# Fitting a helical minibinder to a ferroxidase sheet

A β-sheet offers a binder few deep pockets. On this ferroxidase from Ditrysia, the site mixes small nonpolar side chains, an exposed tryptophan, charged groups and a proline-containing loop. A 68-residue helical minibinder has to cover that shallow surface while providing partners for the polar groups it shields from water. All structures here come from modelling, and the effects on binding are predicted from those interfaces, not measured.

Target sequence: MLRNILRTSRWLARKQINILSPVLLRRYPCINSRTVHQHFSRQIATTPPTPEVSDVEPAVFEEICNETLESLCDYFEEIVDGAPNLKGADVTFSDGVLTVALGSTYGTYVINRQTPNKQIWLSSPVSGPKRYDLVLKDNGYWVYKHDGVTLHQLLQNEISKIVKNKVEFNKCSHSVV

Starting binder: QSAAERRRRMSAGVLQALRQLLEKFPGSEELQEWKAQHLRFFGRVAARAPPRIRRQLEALIRELERLQ

A model of the two together, with the target as the first chain:
């Protein structure tokens, strides 16, 4: 068996393959442009911002959703580690459920995969429950259909007020801020 | 920490979030559906947990079931 540490370029590609199904071998930047051409470009010269989510292949949804939640987990760990006013905060990711406990003052965010609906569900202590649909444009991102605000934009707005510091959710996978 | 303990901590966090939000947003249909989904999930987690963790999860499940 080849040693996992032998190649630097391997860790990026192997990490994606090891975490996600073989369907991930499709790079989403290429998929987004091809998907727009195949499914939307005929009527979509003016590209709608929120294509119908029910058209997403289940494996593609799961891959993008897991990448989204994993990158959010990593970034929230960075945020709470760097925020003095969040001592005792706890970030837990298990079984498609990300919990970000910010203490009794700020509450707990829950962000979870909802495979039957092909959605990410958010429970925000600030703005309440929201359900995000996947938009396959631009490598895929998550939009709340009622106001057009992305998951990462909402989190950036709310978390920046909590940590009183610059937060950049555009660093996360599948983020449009 | 074990996978079972991580799942217990996650479940406790979800219960805390739901308790606070059901009080803040009464009558939210989305929160009731969210609660129902997590009850099913916690049931599966509890069934596979070691006895001490299972008892803690079952207590959390009972509390969640009482939330309106």
């Amino acid at each position: 068996m080849l040693r996992n540490i032998l190649r630097t370029s391997r860790w990026l590609a192997r990490k994606q393959i090891n975490i996600l199904s073989p369907v991930l071998l499709r790079r989403y930047p290429c998929i987004n442009s091809r998907t727009v051409h195949q499914h939307f470009s005929r009527q979509i010269a003016t590209t709608p911002p929120t294509p119908e989510v029910s058209d997403v292949e289940p494996a593609v949804f799961e891959e993008i959703c897991n990448e989204t939640l994993e990158s959010l987990c990593d970034y929230f760990e960075e945020i709470v580690d760097g925020a003095p006013n969040l001592k005792g905060a706890d970030v837990t990711f298990s079984d498609g459920v990300l919990t970000v406990a910010l203490g009794s003052t700020y509450g707990t965010y829950v962000i979870n995969r909802q495979t039957p609906n092909k959605q990410i569900w958010l429970s925000s202590p600030v703005s309440g429950p929201k359900r995000y649909d996947l938009v396959l444009k631009d490598n895929g991102y998550w939009v709340y259909k009622h106001d057009g605000v992305t998951l990462h934009q909402l989190l950036q707005n709310e978390i920046s007020k909590i940590v009183k510091n610059k937060v950049e959710f555009n660093k996360c996978s599948h983020s449009v801020v | 920490q074990s996978a079972a303990e991580r799942r217990r901590r996650m479940s406790a966090g979800v219960l805390q979030a739901l308790r606070q939000l059901l009080e803040k947003f009464p009558g939210s249909e989305e929160l009731q559906e969210w609660k129902a989904q997590h009850l099913r999930f916690f049931g599966r987690v509890a069934a596979r947990a070691p006895p001490r963790i299972r008892r803690q999860l079952e207590a959390l499940i009972r509390e969640l079931e009482r939330l309106q």

Initially, the binder's first helix runs across target V97, T99, T108 and V110, and its second lies against target W121 and R131. Each mutant is compared with the template, meaning the best design so far.

## 1. S11A

S11A is predicted to be harmless. Neither serine nor alanine at this first-helix position keeps a contact with the target, so the hydroxyl appears dispensable. The template stays as it is.

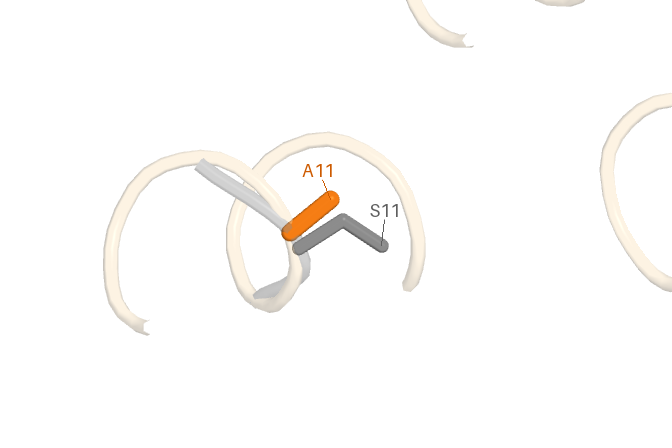
S11A, with no target residue near enough to draw; close-ups show old side chains in gray, new ones in orange and target residues in blue. In every panel, a dashed line is a polar contact in that particular model; some don't hold up in repeat predictions, and the text doesn't count them.

## 2. Q16K/F41M

Q16K/F41M leaves predicted binding about level. Position 16 only grazes target T108, as either glutamine or lysine. On the second helix, F41 rests against target D95, whereas methionine meets V97. That looks like a more natural nonpolar pairing, but the combination brings no clear gain and is not kept.

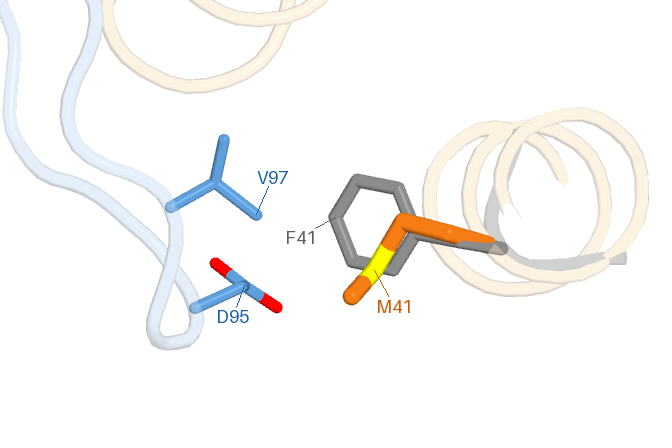
F41M beside target D95 and V97.

## 3. E33G

The E33G mutant is a poorer predicted binder. The second-helix glutamate lies against target W121 and forms a salt bridge with R131, and glycine does neither. Glycine also tends to destabilize helices, which may add to the cost. E33 stays.

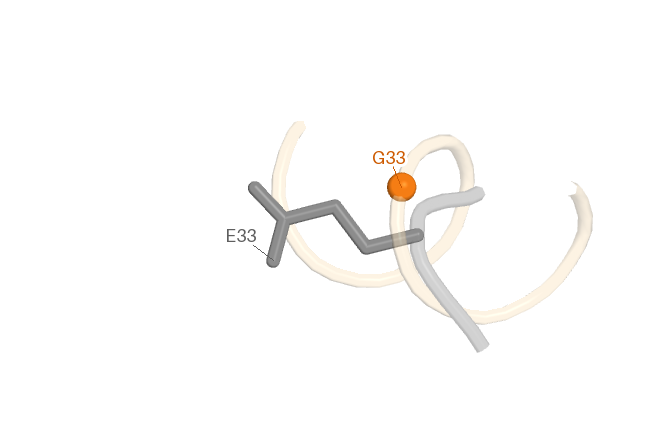
E33G, with the old binder laid onto the new pose and no target residue close enough to draw.

## 4. G13A/P26A

G13A/P26A is predicted to bind much more tightly and becomes the template. G13, in the first helix, only brushes target T108, while alanine sets its methyl group against T99. Loop position 26 has no lasting target contact before or after.

The pose also shifts. Binder R9 gains a hydrogen bond to the target's V91 backbone, A17 moves from target T108 to V110, and Q20 takes up T108. Binder L21 and E33 lose their packing on target S123 and W121, respectively. A small, helix-favoring side chain plausibly suits the close approach to the sheet, but replacing proline could also reshape the loop, so neither mutation can be credited alone.

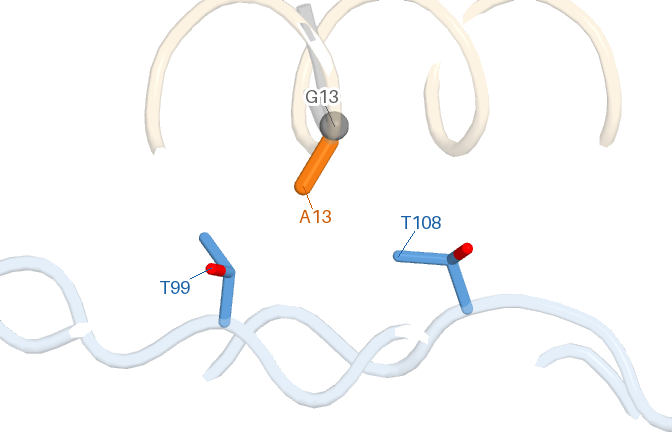
G13A with target T99 and T108.

## 5. W34H

W34H is predicted to strengthen binding and is carried forward. In the template, this second-helix tryptophan lies against target R131, and histidine preserves that contact. The binder moves again, letting its Q37 hydrogen-bond to R131, while the first helix gives up packing between M10 and target T99, A17 and V110, and Q20 and T108. The smaller ring may let the second helix settle better around the arginine.

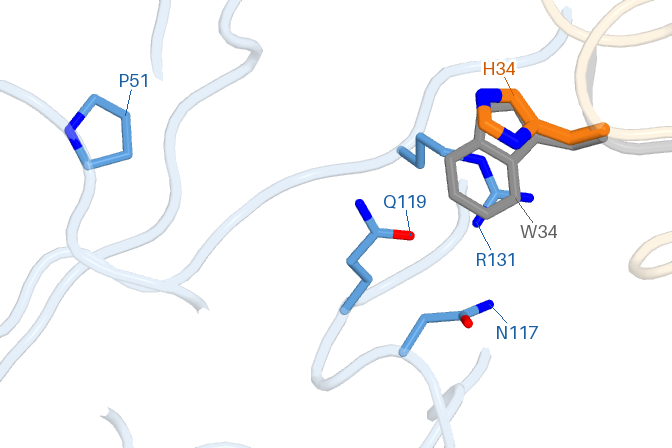
W34H among target P51, N117, Q119 and R131.

## 6. S28A

Predicted binding hardly changes with S28A. Either small side chain in the binder's loop sits against target P129, suggesting that this contact does not need a hydroxyl. The template keeps serine.

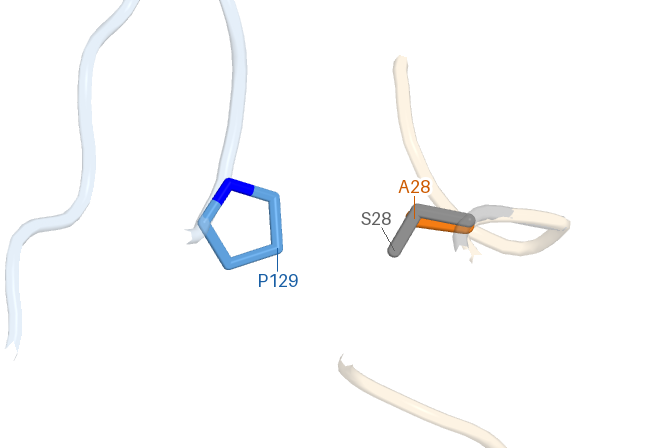
S28A next to target P129.

## 7. F42S

F42S is predicted to be harmless. Serine gives up the second-helix phenylalanine's packing on target W121. Binder H38 also loses its hydrogen bond to W121, and S28 leaves target P129. New contacts may compensate: binder H34 hydrogen-bonds to target R131, and Q20 returns to T108. The mutation is not adopted.

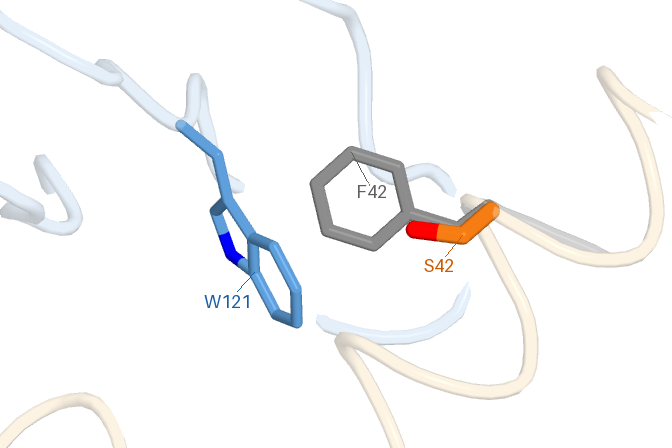
F42S with target W121.

## 8. K24I

K24I is predicted to be very harmful. Near the end of the first helix, the lysine hydrogen-bonds to the backbone of target P125. Isoleucine is shorter and branched, and its side chain cannot donate that bond. Losing this attachment is a likely cause, although the mutant has no reliable modelled pose to confirm it. K24 remains.

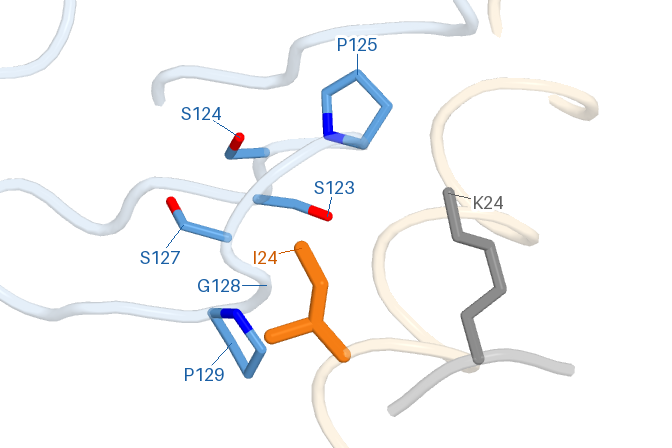
K24I laid onto the earlier design's pose, near target S123, S124, P125, S127, G128 and P129.

## 9. Q37S

Q37S makes little difference to predicted binding. From the second helix, glutamine hydrogen-bonds to target N117 and R131 and also packs against the arginine. Serine only skims those residues and Q114. Binder F25 picks up target V126, perhaps offsetting the loss. The template is unchanged, but Q37's hydrogen bonds appear less essential than they look.

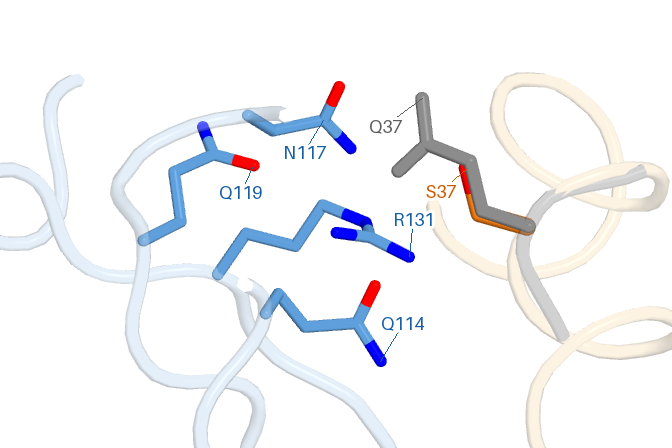
Q37S near target Q114, N117, Q119 and R131.

## 10. H34Y

H34Y is predicted to weaken binding greatly. Whereas histidine rests on target R131, tyrosine packs against target I19, L20 and W121 and hydrogen-bonds to the I19 backbone. In the shifted pose, binder R6, R8 and S11 touch target T92, R10 and S9, respectively. Meanwhile, binder R9 loses its hydrogen bonds to target V91 and T92, and Q20 leaves P125.

Contacts with the target's N-terminal stretch evidently do not make up for this rearrangement. Since tryptophan also fares worse than histidine, position 34 seems to prefer a compact ring. H34 stays.

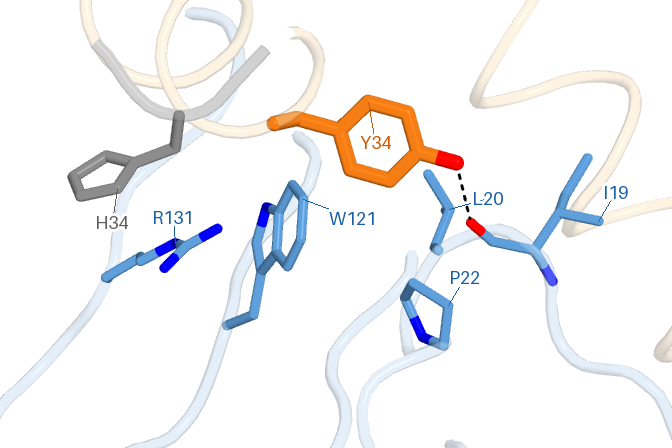
H34Y, with the old binder laid onto the new pose, among target I19, L20, P22, W121 and R131.

## 11. F25V/E30D

F25V/E30D is a far poorer predicted binder and is dropped. In the binder's loop, F25 spreads across target P125, S127, G128 and P129, while valine holds none of them. Early in the second helix, aspartate retains E30's salt bridge with target R131 and its contact with P129, but loses K130 and Y144, including the hydrogen bond to the tyrosine.

Binder H38 also loses its bond to target W121, and F41 leaves V110, although M10 and Q20 gain packing on the target. Both mutations shorten interface side chains, and this mutant alone cannot separate their costs.

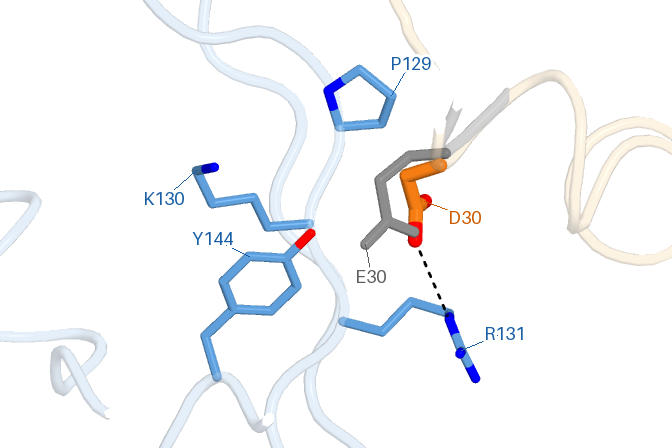
E30D, with the old binder laid onto the new pose, beside target P129, K130, R131 and Y144.

## 12. E30D/R44D

E30D/R44D is predicted to bind about as well as the template, which is retained. Binder D30 again keeps target P129 and the R131 salt bridge while losing K130 and Y144, and H38 again releases W121. Farther along the second helix, R44 only grazes target D95, V97, N112 and R113, and aspartate makes no lasting contact.

Because E30D is tolerated here, F25V is the likelier source of the previous loss. That remains an inference, since neither is tested alone.

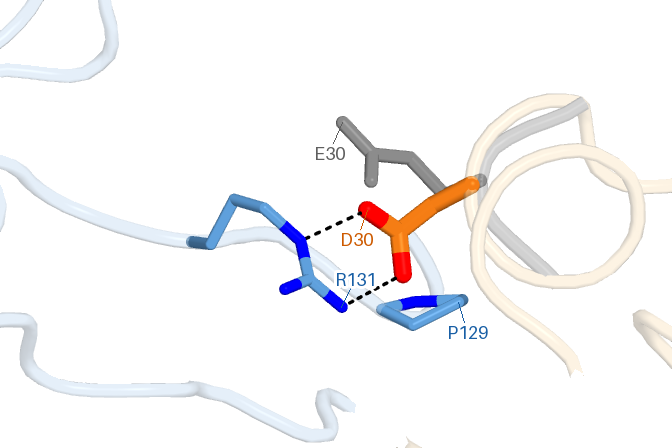
E30D beside target P129 and R131, with the old binder laid onto the new pose.

## 13. F42I

F42I has no clear effect on predicted binding and is not kept. Isoleucine loses phenylalanine's contact with target W121, but binder Q37 now packs there. The hydrogen bonds from binder H38 to target W121 and from Q37 to N117 disappear, as does E30's contact with K130. Together with F42S, this suggests that position 42 need not be aromatic.

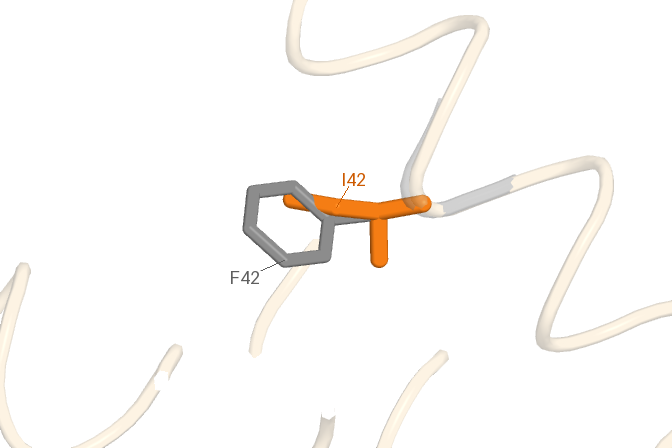
F42I, with the old binder laid onto the new pose and no target residue within drawing range.

## 14. R44K

R44K is predicted to be harmless. Lysine preserves the positive charge but drops arginine's glancing contacts with target D95, V97, N112 and R113. The position seems peripheral, consistent with the tolerated charge reversal in E30D/R44D. The template keeps arginine.

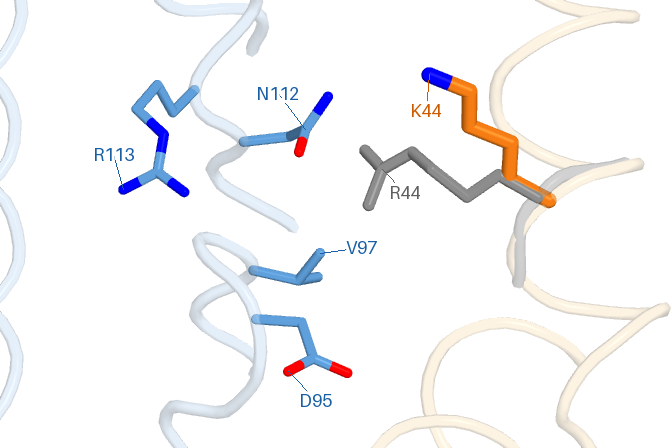
R44K near target D95, V97, N112 and R113.

## 15. R6F/F25D

R6F/F25D is predicted to bind far more weakly and is set aside. R6, early in the first helix, has only slight contact with target T92, F93 and S94, whereas binder F25 covers much of the target's P125–P129 loop. Putting a carboxylate against that uncharged surface is the more plausible liability, in keeping with the F25V mutant. However, no dependable pose emerges, and R6F may contribute.

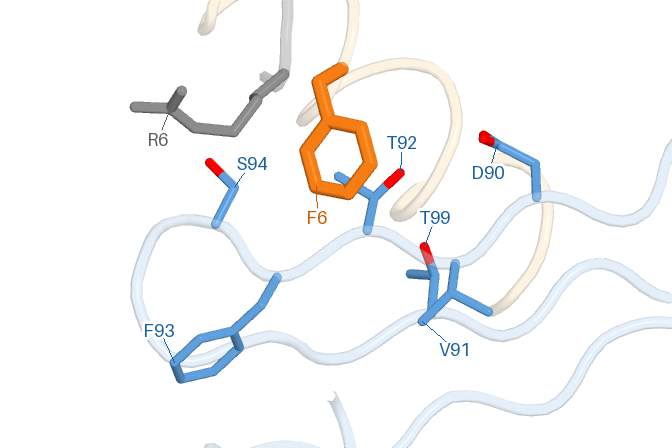
R6F laid onto the earlier design's pose, near target D90, V91, T92, F93, S94 and T99.

## What the target asks of a binder

The best design carries G13A/P26A/W34H and is a far better predicted binder than the starting sequence.

Final binder: QSAAERRRRMSAAVLQALRQLLEKFAGSEELQEHKAQHLRFFGRVAARAPPRIRRQLEALIRELERLQ

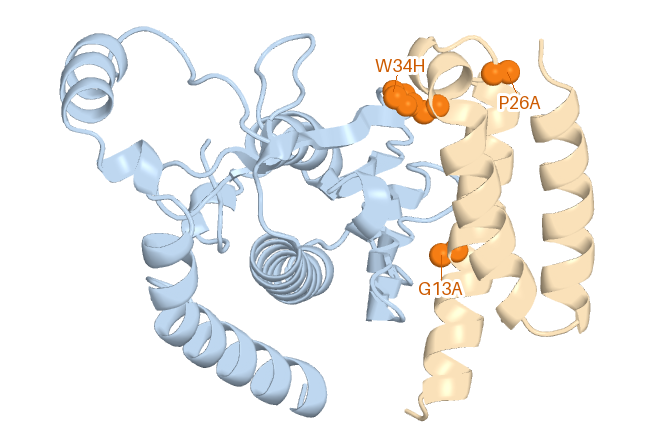
The final complex, with the target in pale blue, the binder in pale orange and side chains that differ from the start as orange spheres.

The predictions favor a firm hold on the target's P125–P129 loop. Binder position 24 appears to need a long hydrogen-bond donor that reaches the backbone, and position 25 a broad nonpolar ring, though the evidence for F25 comes from paired mutations. Beside target R131, histidine at binder position 34 is preferred to tryptophan or tyrosine, and an acid at position 30 supplies a salt bridge.

Across the sheet, the final model places binder A13, V14 and A17 against target T99, V110 and T108, with M10 and F41 covering V97. Small nonpolar residues seem suited to the closest approach, and alanine at 13 is favored together with alanine at 26. Binder R9 and R48 pair with target D90 and D95, although neither arginine is tested by mutation.

Binder positions 11, 16, 28, 37, 41, 42 and 44 tolerate the replacements tried. The predictions argue against glycine at 33, isoleucine at 24, a bulky ring at 34 and, probably, a small or acidic side chain at 25.